# A Phenylalanine on a Helical Face: A Case Study in Minibinder Recognition

The most distinctive feature of this site is a phenylalanine on a helix of the target, a greasy aromatic ring with charged and nonpolar neighbours on all sides. The target is the MIP18 family-like domain-containing protein from the Parcubacteria group, and the sequence shown may be only one domain of it. Every structure and every outcome below was computed; none was measured in an assay.

Target: MLQLSDLLSRFKGISNTEKIKKEVAGQEITTIIGVPVTYQQIAISKNTLILKVQPIIKSEVMLKKEELLQKIKNIPGLEHITSIQ

Starting binder: SSEEEDEEIERKLRRIREILNEVLDVVEEELKEKPGETSREMVEKIREKLEEVKDLSRQYREPKSEAQRRELRRVILAMSEKYEEFEEELKKLD

Computed backbone of the complex, before any changes:
Amino acid sequence: MLQLSDLLSRFKGISNTEKIKKEVAGQEITTIIGVPVTYQQIAISKNTLILKVQPIIKSEVMLKKEELLQKIKNIPGLEHITSIQ
Amino acid sequence: SSEEEDEEIERKLRRIREILNEVLDVVEEELKEKPGETSREMVEKIREKLEEVKDLSRQYREPKSEAQRRELRRVILAMSEKYEEFEEELKKLD
């Protein structure tokens, strides 16, 4: 017998748009910086994209901050991001 | 070609909406049999997701820039992969 609770649990997992936004943002950062950045290393707080990366990588991000912000603002749901930390 | 890419994206968006409506039908039928706060909350969430997908469709048809269109495509393709995987799981449960 199929159970609705299993269906809804699976649906809740796939409908999480926050993860998708982080994955796409991570792809842009990876492309520009040249090192992998995964969705787990990205947090969003209001207008700020927070990168949980090693300091040497953070330094590279800050050097290219304006270029990164321009790319990130084109991602649906991240148009409001104005800062990277 | 660009036209083929746009047709693909529209098909994926339509498919996502179809899957969402299927889930909505299931939850609404459950709500009729067992009215409750949990089922009502799920209906609201599914309808919110449907509106989100409709908004993506509108944005893709008239993007503000080619750069935005490219990012819309990435998001839509990522969503499509998740919903197609979900549909496969749904078929196993049926």
């Amino acid at each position: 017998m199929l159970q609705l609770s299993d269906l809804l649990s699976r649906f809740k997992g796939i409908s999480n748009t926050e993860k998708i936004k982080k994955e796409v943002a991570g792809q842009e950062i990876t492309t520009i910086i040249g090192v992998p950045v995964t969705y787990q290393q990205i947090a969003i707080s209001k207008n700020t994209l927070i990168l949980k990366v090693q300091p040497i990588i953070k330094s590279e991000v800050m050097l290219k901050k304006e270029e990164l912000l321009q790319k990130i603002k084109n991602i649906p749901g991240l148009e409001h991001i104005t800062s990277i930390q | 070609s660009s036209e083929e890419e746009d047709e693909e994206i529209e098909r994926k968006l339509r498919r996502i909406r179809e899957i969402l409506n299927e889930v909505l039908d299931v939850v609404e039928e459950e709500l009729k049999e067992k009215p409750g706060e949990t089922s009502r909350e799920m209906v609201e969430k599914i309808r919110e997701k449907l509106e989100e997908v409709k908004d993506l469709s509108r944005q893709y048809r008239e993007p503000k820039s080619e750069a935005q269109r490219r990012e819309l495509r990435r998001v839509i393709l990522a969503m499509s992969e998740k919903y197609e995987e979900f549909e496969e799981e749904l078929k196993k449960l049926d």

The phenylalanine is F11 of the target. The starting binder, a 94-residue minibinder, met it with L20 and V23 from helix 1, M42 and I46 from helix 2, and F86 from helix 3. Farther along, binder L56, L72 and V75 lay against the target's P76, and M79 covered I20. Charges ringed this nonpolar centre: binder E71 sat near target E28, a like charge, while binder R74 formed a salt bridge with the same E28. In each round below, mutations were made in the running best, which was replaced only when a variant was predicted to bind better.

## Round 1: E85Q and E89H

The target bound by the E85Q, E89H variant was predicted to associate less readily than the running best, so the starting design stayed. Both positions are on helix 3. E85 had no steady target contact, and neither did Q85. E89 had only grazed target R10; H89 instead lay against L8, and the whole binder shifted, with the backbone of L93 now hydrogen-bonding to S15. The new contacts did not explain the loss, and the pair cannot be separated.

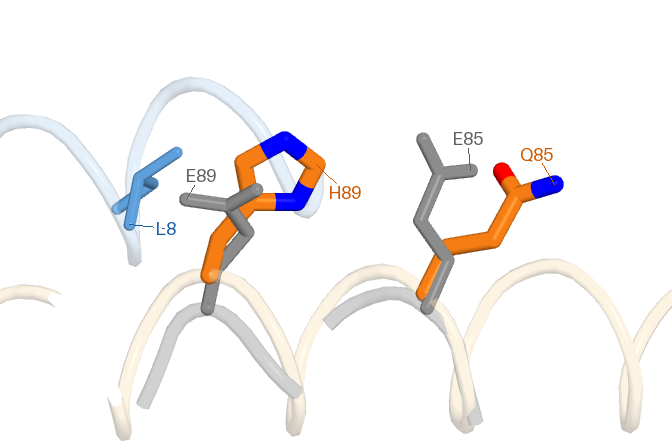
E89H and E85Q, with the old side chains in gray, the new ones in orange and target residue L8 in blue; the old binder is laid onto the new pose. Dashes in these pictures mark polar contacts in a single prediction; some don't hold up in repeat predictions, and the text doesn't count them.

## Round 2: E89Y

Predicted effect of E89Y on affinity: strongly detrimental. The running best was kept. E89, near the end of helix 3, had lightly touched target R10. With tyrosine there, the model gave no placement that could be trusted, so no new contacts can be read. One inference is that a bulky aromatic ring fitted poorly at this spot.

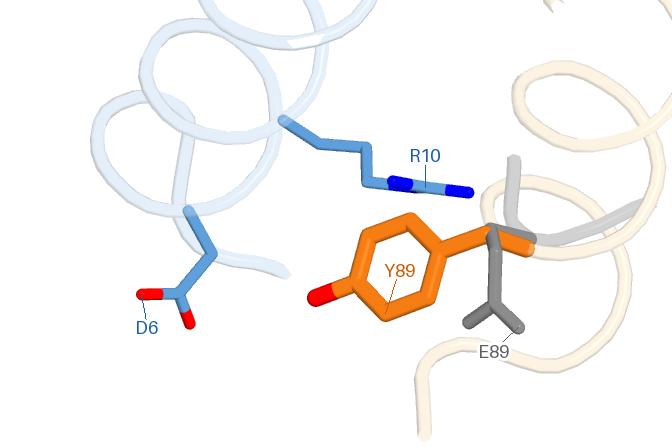
E89Y beside target residues D6 and R10, with the variant laid onto the earlier design's pose.

## Round 3: E52L and L90K

E52L with L90K in the binder, when compared with the running best, was predicted to produce looser binding, and the pair was set aside. E52, on helix 2, had brushed target T17; L90, on helix 3, had brushed L7. Neither replacement could be placed reliably. A lysine charge beside the nonpolar L7 may have been unwelcome, but the two mutations were not tested apart.

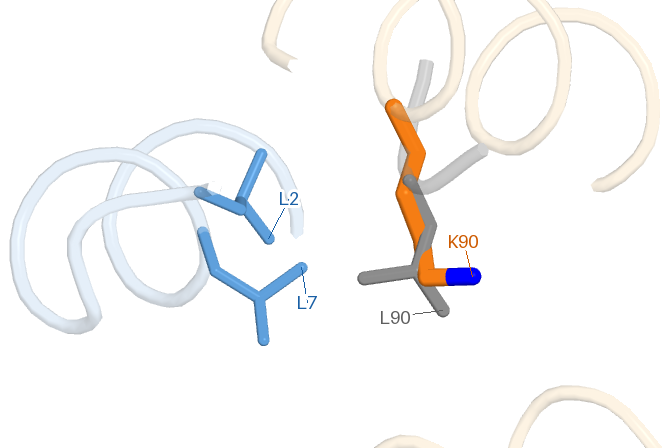
L90K near target residues L2 and L7.

## Round 4: M42W and E52K

The model's guess was that M42W with E52K weakens binding, and by a wide margin. The running best was unchanged. M42, on helix 2, had been in contact with target L8, F11 and K12, and E52 had skimmed T17. The variant's pose was too uncertain to show where either new side chain went. Tryptophan is much bulkier than methionine, and may have been too large for this place, though E52K could have contributed.

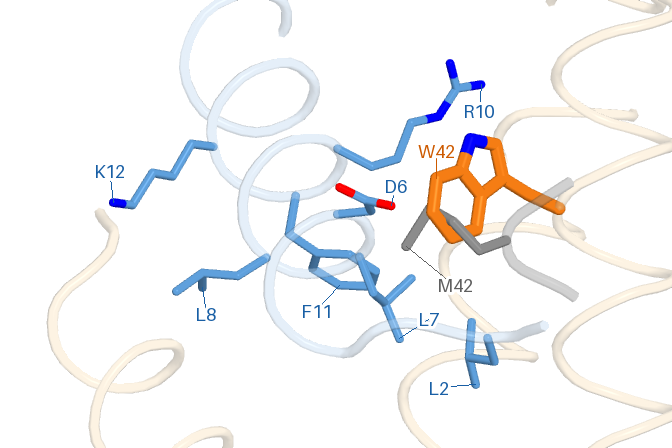
M42W among target residues L2, D6, L7, L8, R10, F11 and K12.

## Round 5: E52I and E71G

The target bound by the E52I, E71G variant was predicted to associate about as readily as the running best, which therefore stayed. I52 touched T17 as slightly as E52 had. On helix 3, E71 had lain against target E28, N74 and I75, with its charge close to that of E28; G71 kept only a faint touch on N74 and P76. Elsewhere, binder V26 reached L4, R74 lay against E28, and V75 met V24. Relief from the like charge may have been offset by the lost side-chain contact.

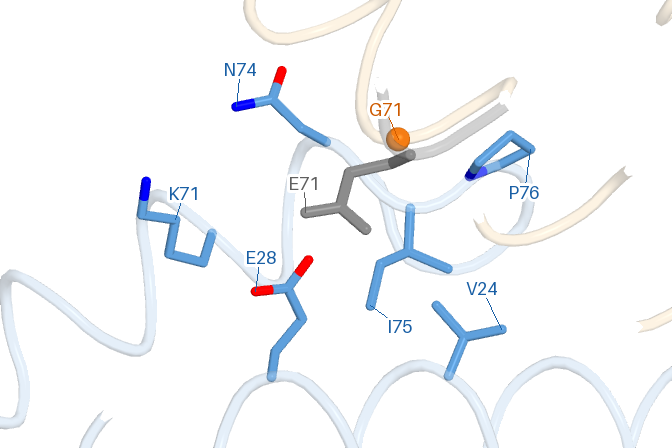
E71G near target residues V24, E28, K71, N74, I75 and P76.

## Round 6: F86W and L93V

Predicted effect of F86W with L93V on affinity: detrimental. The running best was retained. F86, on helix 3, had touched target L7, R10, F11 and I14; W86 kept the last three but lost L7. In the loop after helix 3, L93 had grazed L2, and the shorter V93 grazed Q3 and R10 instead. Binder V23 also lost its contact with F11. The larger ring may have fitted less well, but L93V shares the result.

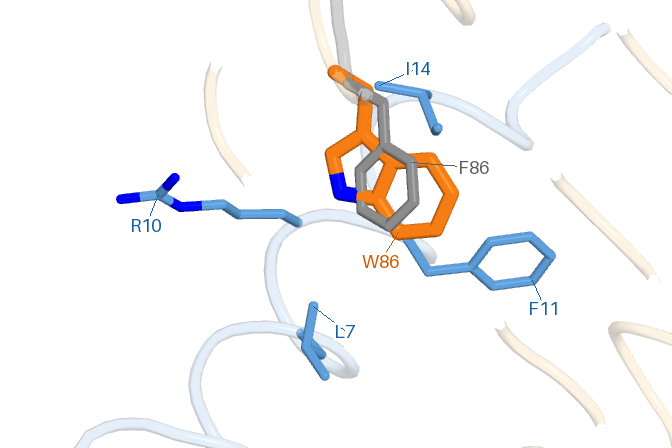
F86W against target residues L7, R10, F11 and I14.

## Round 7: L56E

L56E in the binder, when compared with the running best, was predicted to produce far looser binding, and it was not carried forward. L56, on helix 2, had rested on target P76, one nonpolar side chain against another. The model could not settle a pose for E56. The likely reason is that a charged side chain replaced a greasy one beside a proline that offers no partner for the charge.

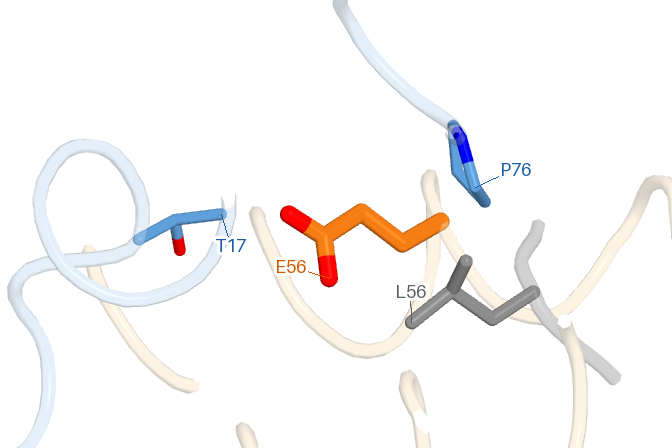
L56E near target residues T17 and P76, with the variant laid onto the earlier design's pose.

## Round 8: E71A

The model's guess was that E71A strengthens binding, and the variant became the running best. The change stood alone, so the predicted gain belongs to it. E71 had touched target E28, N74 and I75; A71 kept N74 and I75 and gave up E28. The simplest inference is that removing a negative charge from beside the negative E28 helped, while alanine still offered a small nonpolar surface to the other two.

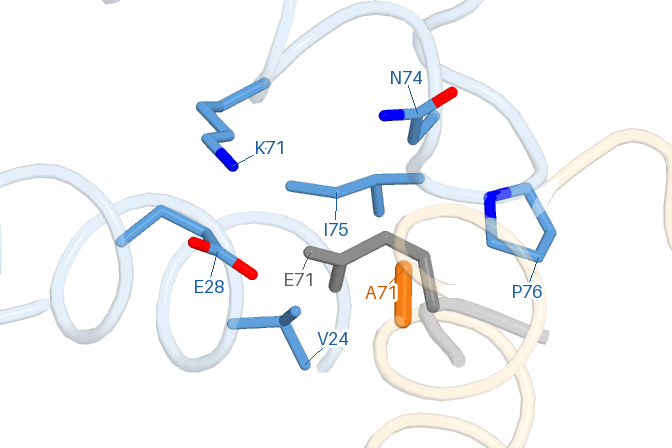
E71A near target residues V24, E28, K71, N74, I75 and P76.

## Round 9: A78V

The target bound by the A78V variant was predicted to associate about as readily as the running best, so A78 was kept. This helix 3 residue had rested on target I20; V78 did so too and added E23 and V24. Binder K49 also gained a hydrogen bond to T17, R74 lay against E28, and K82 reached I14. These extra contacts brought no predicted benefit, and the contacts alone do not say why.

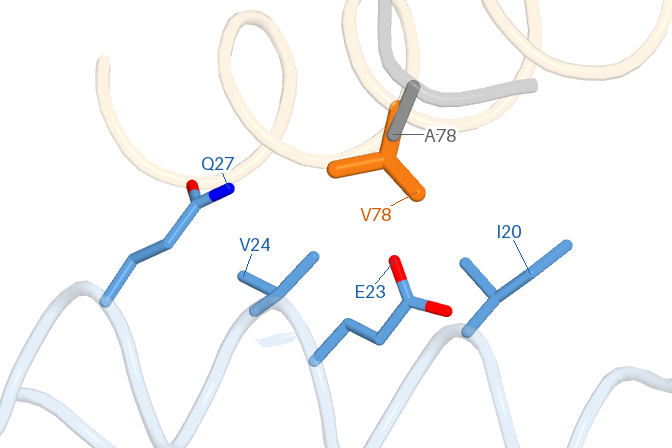
A78V near target residues I20, E23, V24 and Q27.

## Round 10: R74A and E89L

Predicted effect of R74A with E89L on affinity: beneficial. The pair entered the running best. Both residues are on helix 3, and both gave up a salt bridge: R74 with target E28, and E89 with target R10. A74 still touched V24, and L89 lay against R10. Salt bridges must pay for stripping water from both charges, so these two may have been worth little; which mutation mattered more is unknown.

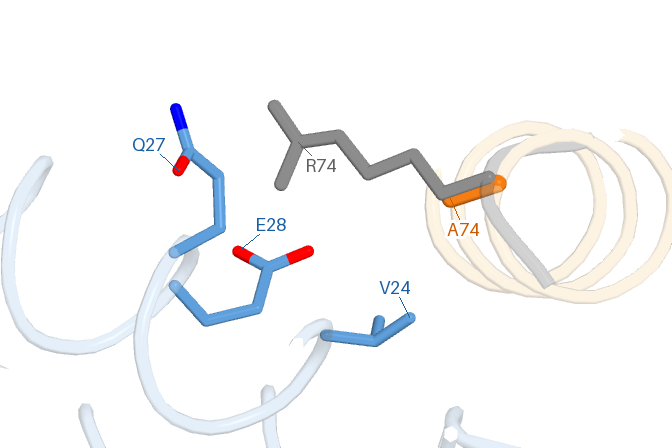
R74A near target residues V24, Q27 and E28.

## Round 11: A71Q and K82D

A71Q with K82D in the binder, when compared with the running best, was predicted to produce looser binding, and the running best stood. Q71 kept target N74 and I75 and gained a hydrogen bond to E28. K82, on helix 3, had lain against I20 with its charge near that of K19; D82 touched I14 instead. Binder Q68 lost N74. The hydrogen bond evidently did not compensate, perhaps because contacts with I20 and N74 were lost.

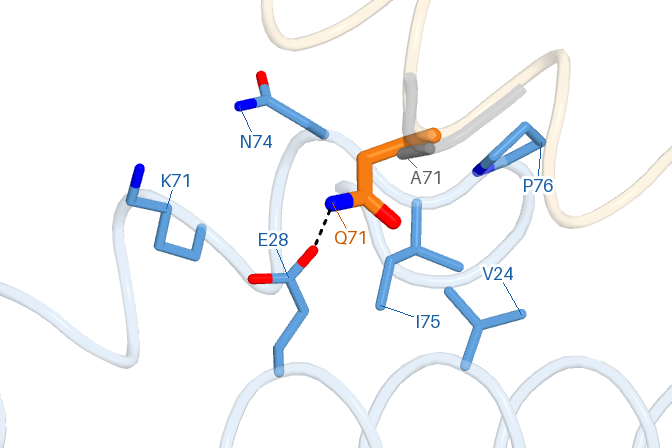
A71Q near target residues V24, E28, K71, N74, I75 and P76.

## Round 12: M42F and F86I

The model's guess was that M42F with F86I weakens binding, and severely. Neither was kept. M42 had touched target L8, F11 and K12, while F86 had covered L7, R10, F11 and I14. No dependable pose emerged for the variant. Replacing the ring at position 86 with a smaller side chain may have left F11 poorly covered, but M42F was changed at the same time.

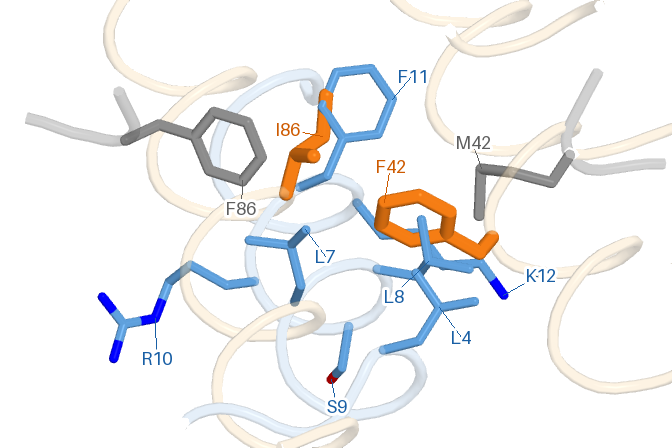
F86I and M42F among target residues L4, L7, L8, S9, R10, F11 and K12, with the variant laid onto the earlier design's pose.

## Round 13: K49Q and Q68R

The target bound by the K49Q, Q68R variant was predicted to associate more readily than the running best, and it took that place. On helix 2, Q49 still touched target S15 but lost the hydrogen bond K49 had made to its backbone. On helix 3, Q68 had only rested on N74; R68 added P76, a hydrogen bond to the backbone of N74 and a salt bridge with E79. Binder K82 gained a salt bridge with E23, while V75 and A78 lost I20. Arginine's match with the acidic E79 is a plausible source of the gain, though not an isolated one.

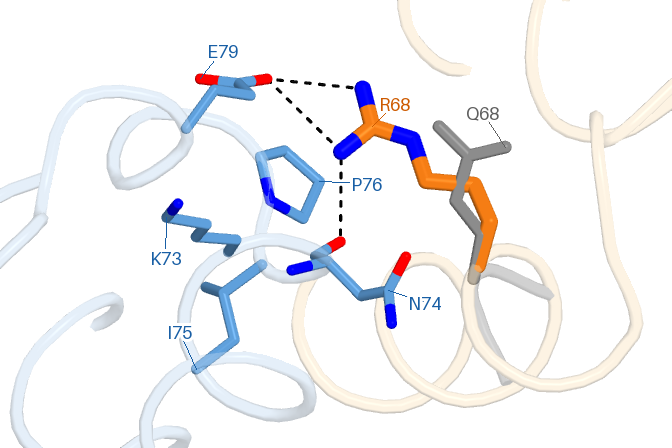
Q68R near target residues K73, N74, I75, P76 and E79.

## Round 14: L56I and K92F

Predicted effect of L56I with K92F on affinity: none to speak of. The running best remained. I56 lost the steady contact L56 had made with target P76. K92, near the end of helix 3, had just reached L2; at F92 the two backbones hydrogen-bonded, a link that does not involve the phenylalanine ring. That gain may have balanced the loss at P76.

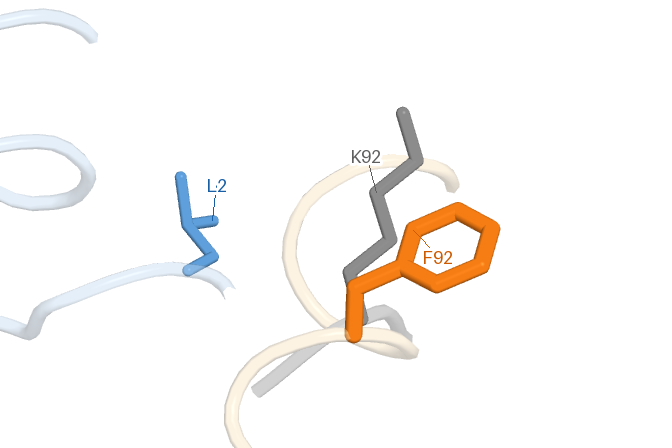
K92F beside target residue L2.

## Round 15: K45R and R68D

K45R with R68D in the binder, when compared with the running best, was predicted to produce much looser binding, and the pair was rejected. On helix 2, K45 had skimmed target F11 and S15; R45 lay against F11 and K12 and hydrogen-bonded to S15 and to the backbone of K12. At position 68, the salt bridge with E79 vanished, leaving a slight touch on N74. Putting a negative charge where a positive one had faced E79 probably outweighed the gains at 45.

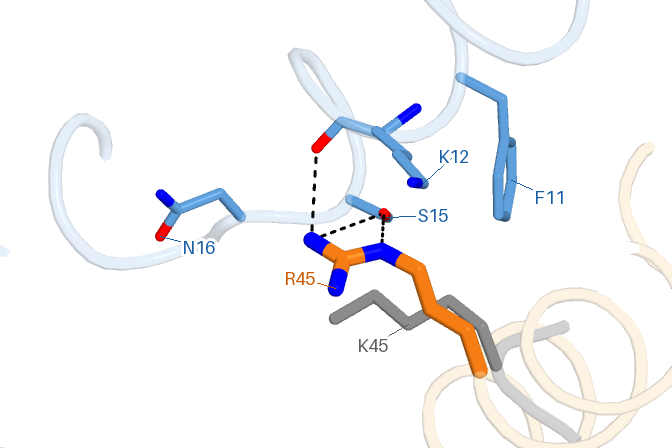
K45R near target residues F11, K12, S15 and N16.

## Round 16: V23F and A67D

The model's guess was that V23F with A67D strengthens binding, and both were carried forward. V23, on helix 1, had by now only a light touch on target L8; F23 reached L7, L8 and F11. On helix 3, A67 had grazed N74, and D67 formed a salt bridge with K71. Binder K45 gained F11 and L93 gained Q3, while V27 lost L8 and L90 lost L7. A larger nonpolar surface against F11 and an acid matched to a lysine both suit the site; their shares cannot be divided.

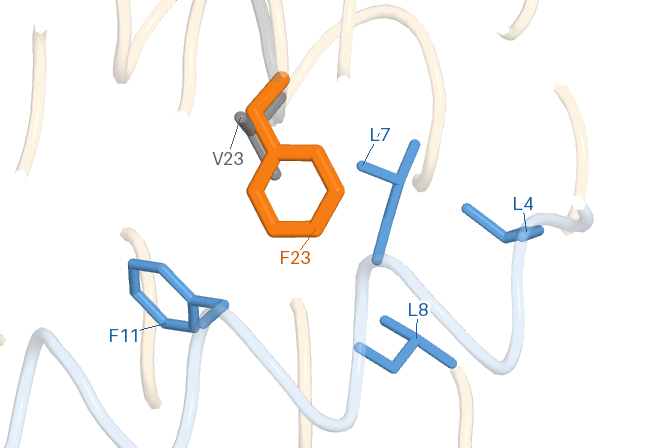
V23F near target residues L4, L7, L8 and F11.

## Round 17: L20M and A71F

The target bound by the L20M, A71F variant was predicted to associate about as readily as the running best, which was left as it was. F71 spread over target V24, E28, K71, N74 and I75, and binder R70 gained a salt bridge with E28. But M20 held F11 only loosely where L20 had lain firmly, M42 and K45 lost F11, and L56 lost P76. The broad new contact at 71 may have been paid for at F11.

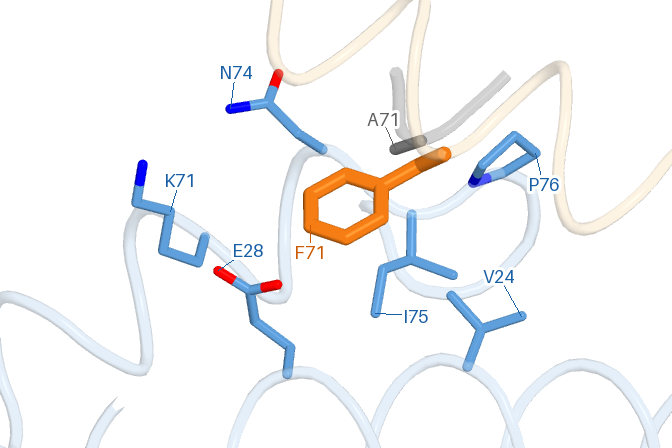
A71F near target residues V24, E28, K71, N74, I75 and P76.

## Round 18: M42S and L89M

Predicted effect of M42S with L89M on affinity: beneficial. The variant became the running best. S42 gave up target F11 and K12 and barely reached L8. M89 kept L2 and R10 and added L7, binder E85 gained a salt bridge with R10, and K82 lost its own with E23. The longer, flexible methionine may have made up for what was lost at 42, but the pair was not split.

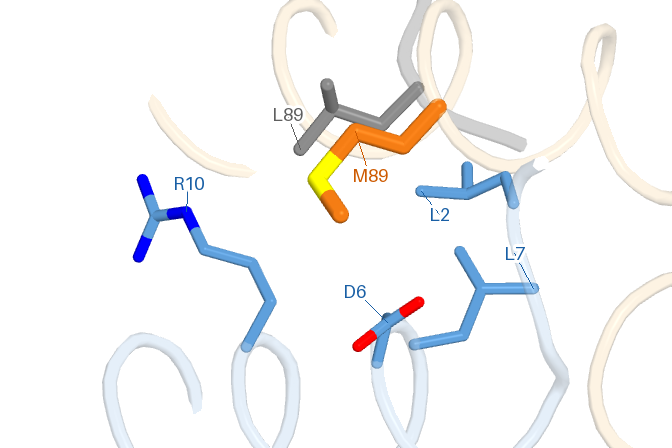
L89M near target residues L2, D6, L7 and R10.

## The final design

The variant from round 18 was the overall best, predicted to bind far better than the starting design. It carries V23F, M42S, K49Q, A67D, Q68R, E71A, R74A and, at position 89, methionine in place of the original glutamate.

Final binder: SSEEEDEEIERKLRRIREILNEFLDVVEEELKEKPGETSRESVEKIREQLEEVKDLSRQYREPKSEDRRRALRAVILAMSEKYEEFEEMLKKLD

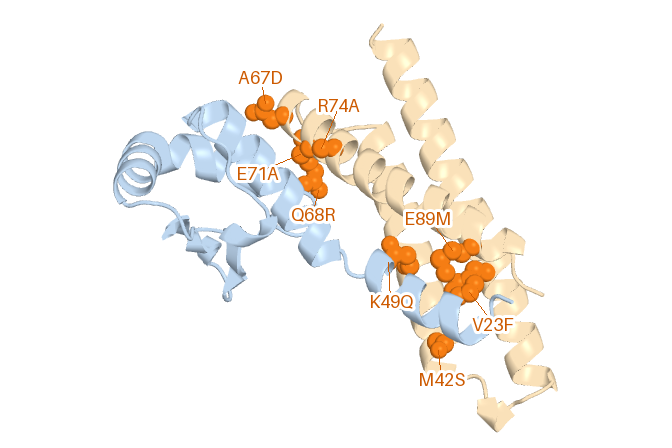
The whole final complex, with the target in pale blue, the binder in pale orange and the side chains that differ from the start as orange spheres.

## What this target wants from a binder

The predictions favor a nonpolar cluster around target F11. In the final model L20, F23, K45, I46, Q49, Y83 and F86 of the binder all touch it. Position 86 is best left as phenylalanine: tryptophan and isoleucine each appeared in losing pairs. At 23, phenylalanine came with a gain. Position 42 did poorly in both pairs that gave it an aromatic ring, whereas serine was tolerated in a winning one.

Position 89, over L2, L7 and R10, favors a flexible nonpolar side chain. Leucine and methionine came with gains, histidine and tyrosine with losses. At 56, beside P76, the side chain should stay nonpolar; glutamate alone was heavily penalized, while isoleucine, in a pair, did no visible harm.

Charge should be matched to the target. Arginine at 68, facing E79, and aspartate at 67, facing K71, both arrived in favored pairs, and the pair that put aspartate at 68 fared very badly. Near E28, a negative charge at 71 is best avoided: alanine there gave the clearest single gain, and neither glycine, glutamine nor phenylalanine, each tested in a pair, improved on the running best.

Finally, more contacts did not guarantee a better prediction. A78V and the pair with A71F both added them without benefit, and the pair of R74A and E89L gave up two salt bridges and still came out ahead.